# Mutating a nanobody against a bacterial DUF1524 domain-containing protein

Target, a DUF1524 domain-containing protein: MSILTGRYMGSPETSFDQDIRQIDSRGLATYANSVIESQLPDTFWTGMLPQQMDTSSGQSPYFLAYQAAQVKLGDKGFLSRDITAQDLLLNRSDVHHVYPRNFLKKAGLSKSQYNQIANFVLAQSEINIAIGDQSPEVYFKELIKQCGNGPKKYGGITDLEELRNNIKVSCLPEALLAGGLPDYDEFLEERRKLMAQKIKTWFEVL

Starting nanobody, numbered sequentially along its chain: DVQLQESGGGLVQAGGSLRLSCAASGSIPNHFTVGWWRQAPGKEREFVARISKSGKPSLADSVKGRFTISIDSAENTLALQMNRLKPEDTAVYYCFAISGTDYWGQGTQVTVSS

Backbone model:
């Protein structure tokens, strides 16, 4: 949900090297107005912005813009019913690797490969610890069981439609709920597109 | 169930070649990745090569240009072609497949003499 009608996000890299508090609605609106006059084509949102999210830097301006969009839209944390992205950022809670770090290391991936920002979600520490190093195929299957009267293992979501909405809000591909495990590079590519669309939605306030 | 069995290890002189094979006793399931790790005496296991679910190969920097990884779907085997072998390549080579469950072979010894 966005209340920021007419806001747009530009592409100049230097506009996002500031901390999250400097990407407030007035500063971002002023910057967006200057970019609106040059027009943002569809290829910016579908190509250039997702490409800029191909990074392992947690200080990337594009990752900070994504987190600001989550805060402004009131997003809940990954698998949280009550805890918001804002709460998690203010408490400096753990970043969860959607494909866990040690799972990817076992598959032969290096640090820069598993620490991609498109593999990060904001999650409560107890949820992150409970997931541990489990394959996403395993823990998403357990989440579906948790929504079908199985044991409550990961957070408090026990309704399947609430889980689907939480996954969508976290900008995660629905394929994670389909009972298999997407290829990691394909997952990252799709996640970058979903993250870019979240930023666009925030700016377009519709 | 999937059981993995390596073959093709042995002794070879430096500069030589070996081809390792990994046979699966059943269809390799919906895997996340398949590949090879190796372990030299007294060292930690080291990644060698993998093929992702999408079929994309990746190799460790230490073996790029010398090793090639492939899958023969008709024979349900994973292969590692090792060329221009060096004494540093001496190790036990393990086939692996990762899906929801990890599958590991017993290992095959490769020894490269100088």
């Amino acid at each position: 949900m966005s209340i920021l009608t007419g806001r747009y996000m530009g592409s100049p890299e230097t506009s996002f090297d500031q901390d999250i508090r400097q990407i407030d609605s007035r500063g971002l609106a002023t910057y967006a107005n200057s970019v609106i006059e040059s027009q943002l084509p569809d290829t910016f949102w579908t190509g250039m912005l997702p490409q800029q999210m191909d990074t392992s830097s947690g200080q990337s301006p594009y990752f900070l813009a994504y987190q600001a969009a989550q805060v402004k839209l009131g997003d809940k944390g990954f698998l949280s019913r009550d805890i918001t992205a804002q709460d998690l950022l203010l408490n400096r809670s753990d970043v969860h690797h959607v494909y866990p770090r040690n799972f990817l290391k076992k598959a032969g991936l290096s640090k820069s490969q598993y620490n991609q920002i498109a593999n990060f979600v904001l999650a409560q520490s107890e949820i992150n610890i409970a997931i541990g190093d489990q394959s996403p195929e395993v823990y998403f299957k357990e989440l579906i069981k948790q929504c079908g009267n199985g044991p409550k293992k990961y957070g408090g979501i026990t309704d399947l439609e609430e889980l689907r909405n939480n996954i969508k809000v976290s900008c995660l591909p629905e394929a994670l709920l389909a009972g298999g495990l997407p290829d990691y590079d394909e997952f990252l590519e799709e996640r970058r597109k979903l993250m870019a669309q979240k930023i666009k939605t925030w700016f377009e306030v519709l | 169930d999937v059981q993995l069995q390596e073959s093709g290890g042995g002794l070879v002189q430096a500069g030589g070649s070996l081809r390792l094979s990994c046979a699966a006793s059943g269809s390799i399931p919906n895997h996340f990745t398949v590949g090879w790790w190796r372990q030299a005496p007294g060292k930690e296991r080291e990644f060698v090569a993998r093929i992702s679910k999408s079929g994309k190969p990746s190799l460790a920097d230490s073996v790029k240009g010398r090793f090639t990884i492939s899958i023969d779907s008709a024979e349900n085997t994973l292969a590692l072609q090792m060329n221009r072998l060096k004494p540093e390549d001496t190790a036990v080579y393990y086939c692996f497949a990762i899906s929801g469950t990890d599958y590991w072979g017993q290992g095959t010894q490769v020894t490269v003499s100088s």

Every structure and effect described here was computed, and none was measured.

## K56H/F96L/S99G

The mutant K56H/F96L/S99G was predicted to destabilize the complex greatly, so the starting design remained the parent. In CDR2, K56 had formed a salt bridge with the target's D185, which the shorter, mostly neutral histidine did not replace. The CDR3 positions 96 and 99 only grazed the target before and after, but framework residue W37 lost its hydrogen bond to the backbone of target K106. The missing charge pair may explain part of the drop.

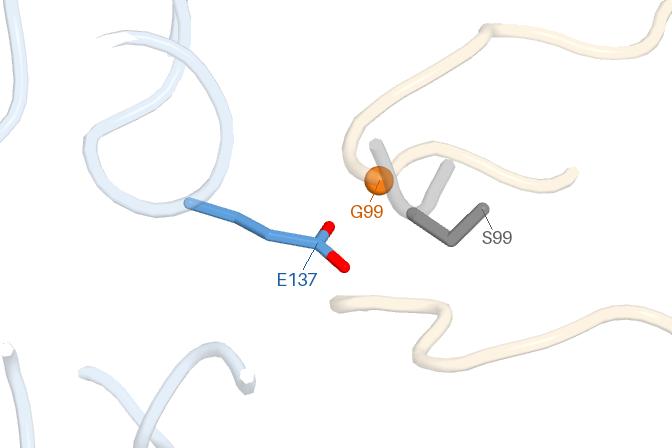
S99G near target E137, with the old side chain in gray, the new in orange and the target in blue. These views use one predicted model apiece and draw its polar contacts as dashes; a bond that most other predictions lack is treated as absent in the text.

## T33Y/F96V

Predicted affinity was far lower for T33Y/F96V. In the parent, T33 of CDR1 rested against the target's A107, and F96 brushed target K106 and A107. The mutant could not be placed reliably, leaving its contacts unknown. Tyrosine may have been too bulky for a spot filled by threonine, though shrinking F96 could also have mattered.

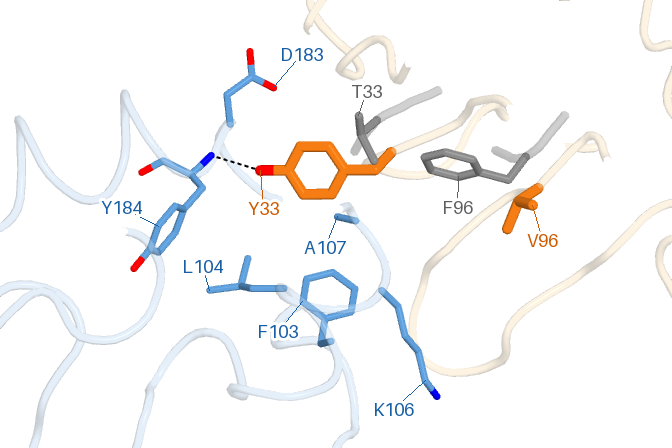
T33Y and F96V, with target F103, K106 and A107 among the residues shown.

## F96W/S99R/G100H

Enlarging three CDR3 residues with F96W/S99R/G100H was computed to be highly unfavorable. The backbone of G100 had hydrogen-bonded to the target's E137, while F96 and S99 made only glancing contact. Arginine might seem a good partner for that glutamate, but no trustworthy binding mode emerged. The loop may have lacked room for so much added bulk.

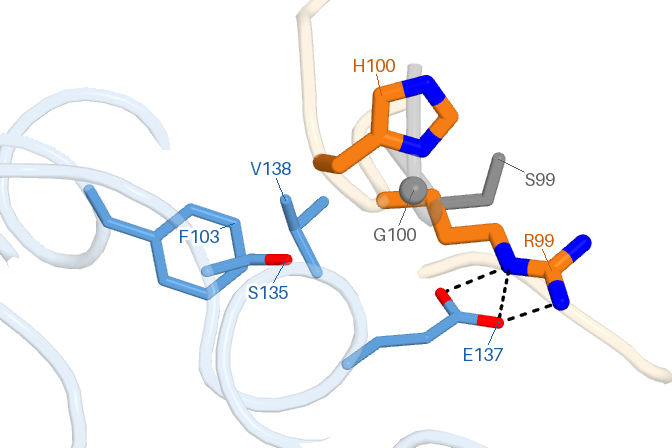
G100H and S99R beside target F103, S135, E137 and V138.

## T33R/R50Y

With T33R/R50Y, the complex was predicted to be much less stable. T33 had lain against target A107, and R50 of CDR2 against target L109. The mutant's position on the target was uncertain, so any explanation is tentative, but a long, charged arginine seems a poor match for alanine's methyl group.

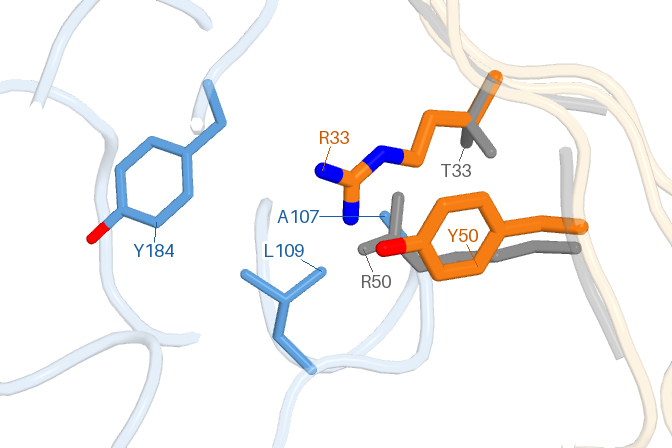
R50Y and T33R near target A107, L109 and Y184.

## I28L/G100A

I28L/G100A was computed to be favorable, and this mutant became the parent. Position 28 in CDR1 had no lasting contact with the target as either residue, and A100 kept glycine's backbone hydrogen bond to target E137. The contacts therefore did not explain the gain. Alanine restricts backbone motion more than glycine does, which might have steadied CDR3.

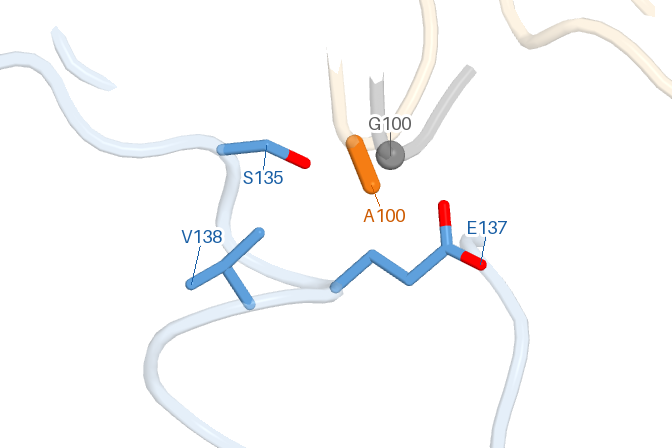
G100A next to target S135, E137 and V138.

## H31M/T33V/T101G

Predicted affinity rose with H31M/T33V/T101G, and all three mutations were carried forward. Positions 31 and 101 stayed clear of the target. V33 sat against target A107 as threonine had, and the neighboring binder residue F32 added a contact with target D183. Valine keeps threonine's shape but replaces its hydroxyl with a methyl, plausibly a better fit for alanine, although it was never tested alone.

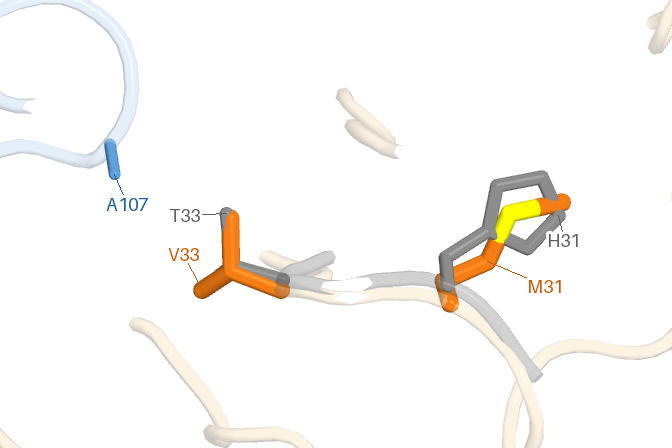
T33V and H31M, shown with target A107.

## S54R/S99I/A100P

S54R/S99I/A100P was predicted to destabilize the complex. In CDR2, R54 kept serine's backbone hydrogen bond to target D183 and added salt bridges to target D183, D185 and E189. P100 pressed against target F103, S135 and E137, where alanine by now made only faint contact, and I99 merely skimmed E137. More contacts did not make a better design. Exposed salt bridges often yield little because they compete with water, and the CDR3 mutations may have carried their own cost.

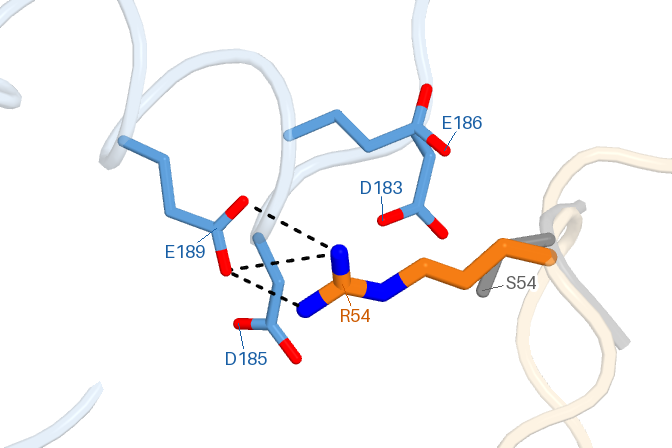
S54R among target D183, D185, E186 and E189.

## S99F/A100S

The CDR3 pair S99F/A100S gave a lower predicted affinity. Despite its large ring, F99 only grazed target E137, and S100 lost alanine's light contact with target S135, E137 and V138. The binder's W37 also gave up its hydrogen bond to the K106 backbone. A greasy side chain probably had little to gain beside this partly polar patch.

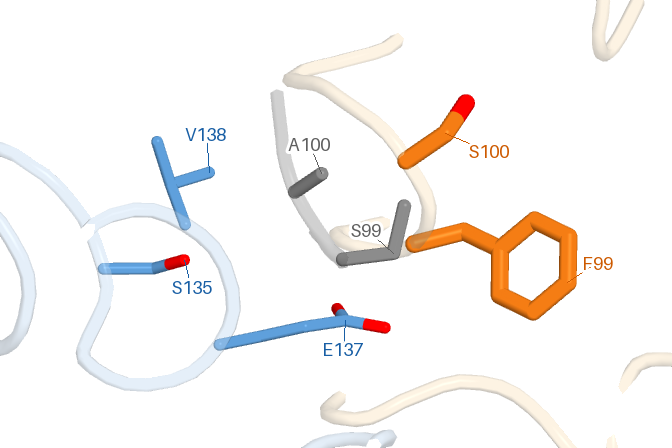
S99F and A100S near target S135, E137 and V138.

## R50V/D102W

R50V/D102W was computed to be strongly unfavorable. In the parent, R50 hydrogen-bonded to the backbone of target A107 and G108 and leaned on L109, while D102 of CDR3 formed a salt bridge with target K106. Valine cannot donate those hydrogen bonds, and tryptophan carries no charge. Losing both polar anchors may be why the mutant had no dependable placement.

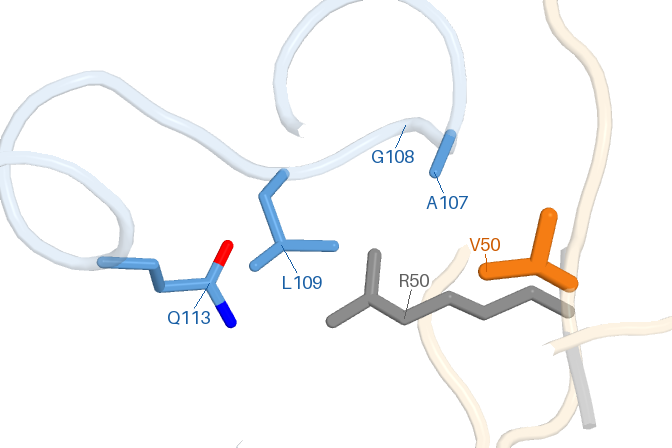
R50V beside target A107, G108, L109 and Q113.

## S52D/A100P

Predicted affinity fell with S52D/A100P. S52 of CDR2 had hydrogen-bonded to target D183, whereas D52 put a negative charge close to both D183 and D185. P100 made firmer contact with target E137 and V138 than alanine had. Repulsion between aspartates is a likely cause, though proline may have contributed.

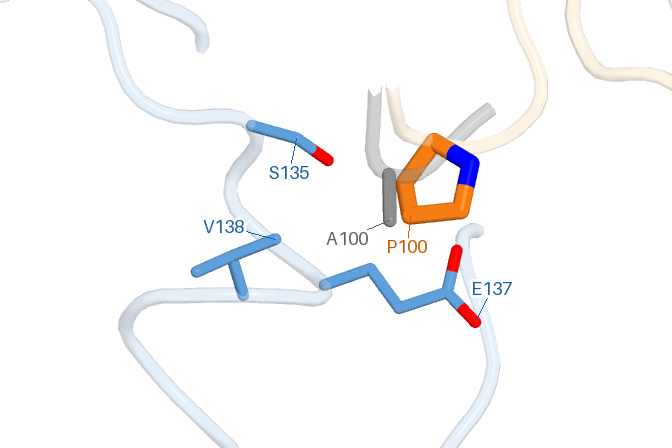
A100P with target S135, E137 and V138.

## F32Y/S54F

A large destabilization was predicted for F32Y/S54F. F32 had nestled among target Y99, F103, L104, L181, D183 and Y184, a mostly hydrophobic pocket. Y32 kept its packing only with F103 and L181, and hydrogen-bonded to the backbone of P182 and Y184.

F54 lay against target P182 and D183 but lost serine's backbone hydrogen bond. The binder's S52 and K53 lost their hydrogen bonds too, although K56 gained a salt bridge with D183. The new polar contacts apparently could not repay the disturbed pocket and CDR2 network.

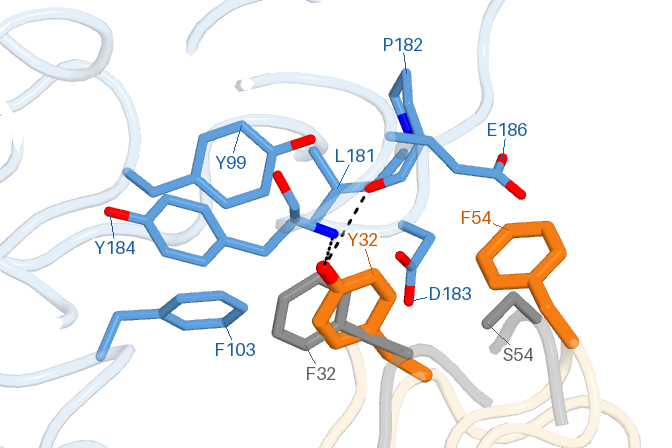
F32Y and S54F, with target Y99, F103, L181, P182, D183 and Y184 among the residues shown.

## F32I/S99A/D102W

For F32I/S99A/D102W, predicted affinity was far below the parent's. The mutations removed the aromatic ring from the target's pocket, a hydroxyl at the edge of the interface and the charge facing target K106. No credible pose was found. Isoleucine is hydrophobic, but may have been too short to stand in for phenylalanine.

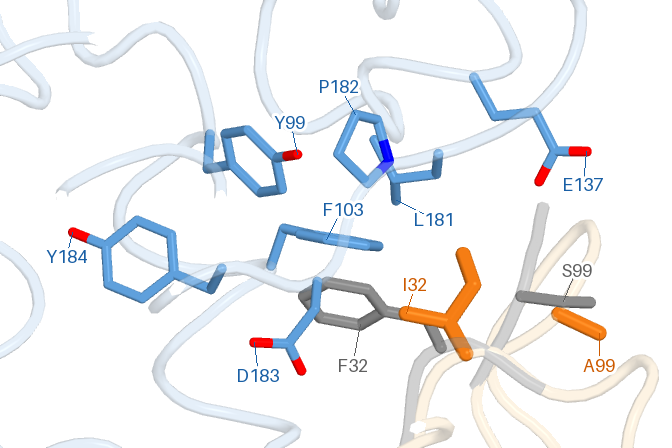
F32I and S99A laid onto the parent's pose, near target Y99, F103, E137, L181 and Y184.

## V33W/I98M/D102E

V33W/I98M/D102E was predicted to destabilize the complex severely. W33 spread beyond target A107 to F103, L104 and L109, while the binder's F32 lost touch with L104 and Y184, and R50 lost its hydrogen bond to G108. In CDR3, M98 kept isoleucine's contacts with target F103 and K106 but not A107. E102 preserved the salt bridge to K106. The tryptophan seems to have won its contacts at its neighbors' expense.

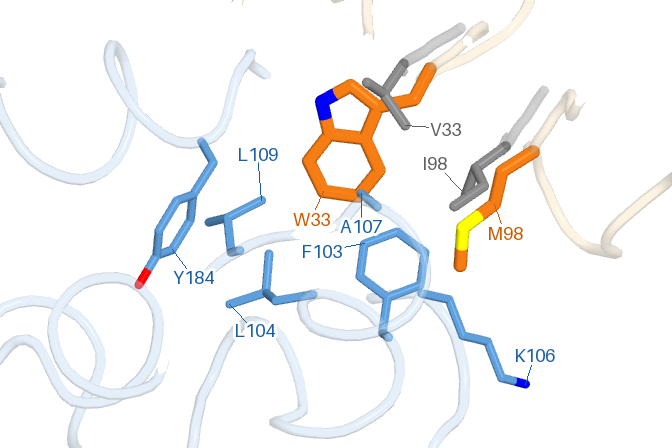
I98M and V33W against target F103, L104, K106, A107, L109 and Y184.

## R50N/A100K

The mutant R50N/A100K was computed to be unfavorable. N50 retained the hydrogen bond to the target's A107 backbone but no longer reached G108 or L109, suggesting that arginine's length mattered. K100 found no stable partner, even with target E137 nearby. Elsewhere, the binder's W37 lost its hydrogen bond to K106, and F32 its contact with D183.

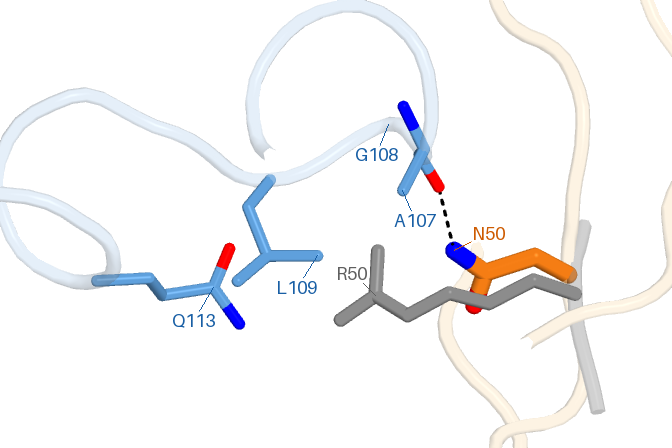
R50N near target A107, G108, L109 and Q113.

## F32S/F96L

Predicted affinity dropped steeply with F32S/F96L. Of the pocket residues, S32 touched only target F103, and it hydrogen-bonded to target S135 and E137 instead. L96 lost phenylalanine's packing on target A107. The binder's R50 and K53 also lost their hydrogen bonds to G108 and L181. Without the ring in the pocket, the nanobody appeared to settle differently.

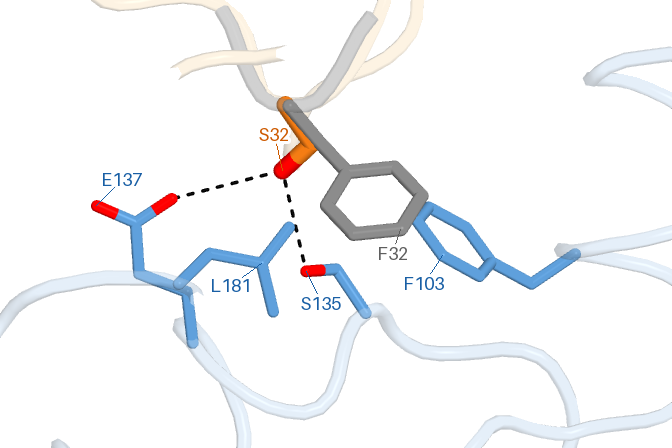
F32S, with the parent laid onto the new pose, beside target F103, S135, E137 and L181.

## L28I/K53R/A100P

L28I/K53R/A100P was computed to be very unfavorable. Position 28, returned to isoleucine, still made no steady contact. R53 in CDR2 kept lysine's hydrogen bond to the target's L181 backbone but lost both the packing and the backbone hydrogen bond with D183. P100 touched target V138, and the binder's F32 slipped away from L104 and Y184. Keeping the positive charge was apparently not enough, though the other mutations may share the blame.

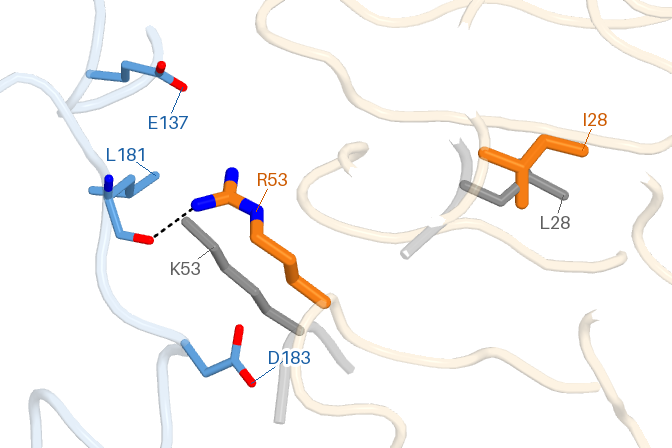
K53R and L28I, shown with target E137, L181 and D183.

## F96V/D102T

F96V/D102T was predicted to make the complex far less stable. V96 no longer reached target A107, and neutral T102 lost both the salt bridge and the packing with target K106. The binder's W37 also let go of K106 and touched A107 instead. The loss of partners around that lysine offers a plausible explanation.

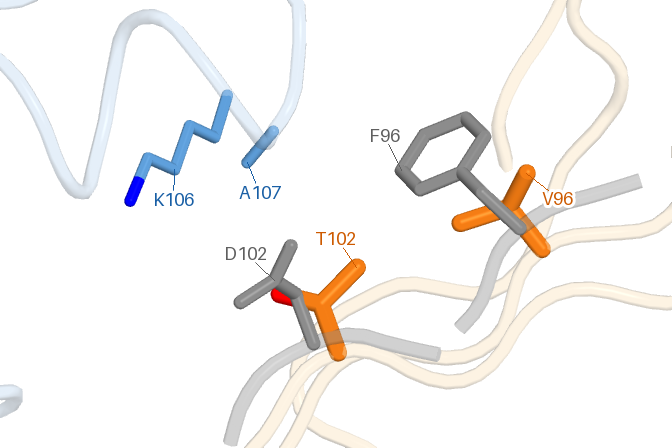
D102T and F96V near target K106 and A107.

## P29L/N30S

The CDR1 pair P29L/N30S was predicted to stabilize the complex, and both mutations were kept. Neither position made steady contact with the target before or after. The new contacts arose in CDR3, where S99 hydrogen-bonded to target E137 and, through its backbone, to S135, while A100 packed against E137. Removing proline may have let the loops settle better, an indirect effect that the contacts cannot confirm.

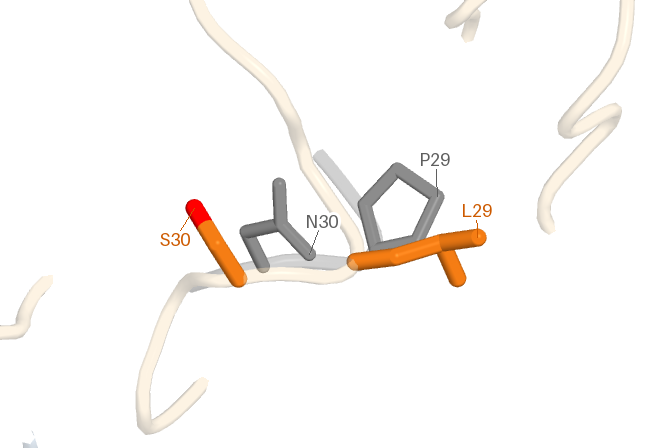
P29L and N30S, with no target residue close enough to be drawn.

## The final design

The best design carried I28L/P29L/N30S/H31M/T33V/G100A/T101G. Its predicted affinity was far higher than that of the starting nanobody, and its interface was modelled with confidence.

Final sequence: DVQLQESGGGLVQAGGSLRLSCAASGSLLSMFVVGWWRQAPGKEREFVARISKSGKPSLADSVKGRFTISIDSAENTLALQMNRLKPEDTAVYYCFAISAGDYWGQGTQVTVSS

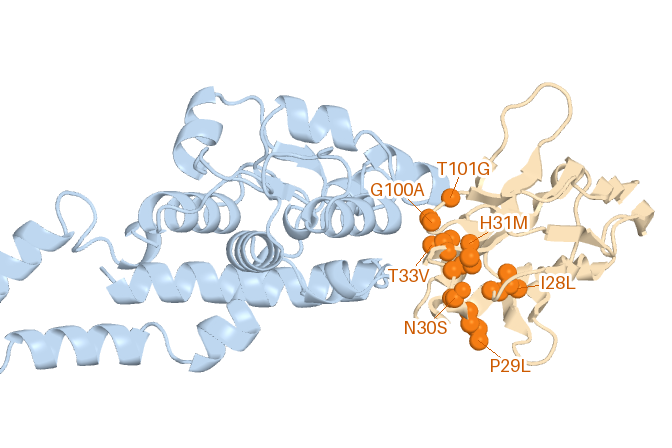
The whole final complex, with the target in pale blue, the binder in pale orange and the mutated side chains as orange spheres.

## What this target wants from a binder

The predictions favored phenylalanine at binder position 32, in the pocket lined by target Y99, F103, L104, L181 and Y184, and a compact residue such as valine at 33, against A107. Around target K106 and A107, they favored keeping W37, F96 and I98 for packing and D102 for charge. R50 supplied a long hydrogen-bond donor for the target backbone near G108, which F47 also touched.

The target's acidic stretch at D183 and D185 was best met by small hydroxyl side chains at binder positions 52 and 54 and lysines at 53 and 56. Near target S135 and E137, the small S99 and A100 fared best.

The predictions argued against bulk at 33, 99 or 100, proline at 100, a negative charge at 52, and replacing F32, R50, F96 or D102. Mutations always came in groups, so each of these preferences is an inference. The predicted gains came from preserving the anchors while making small changes beside them and in loop residues that did not touch the target.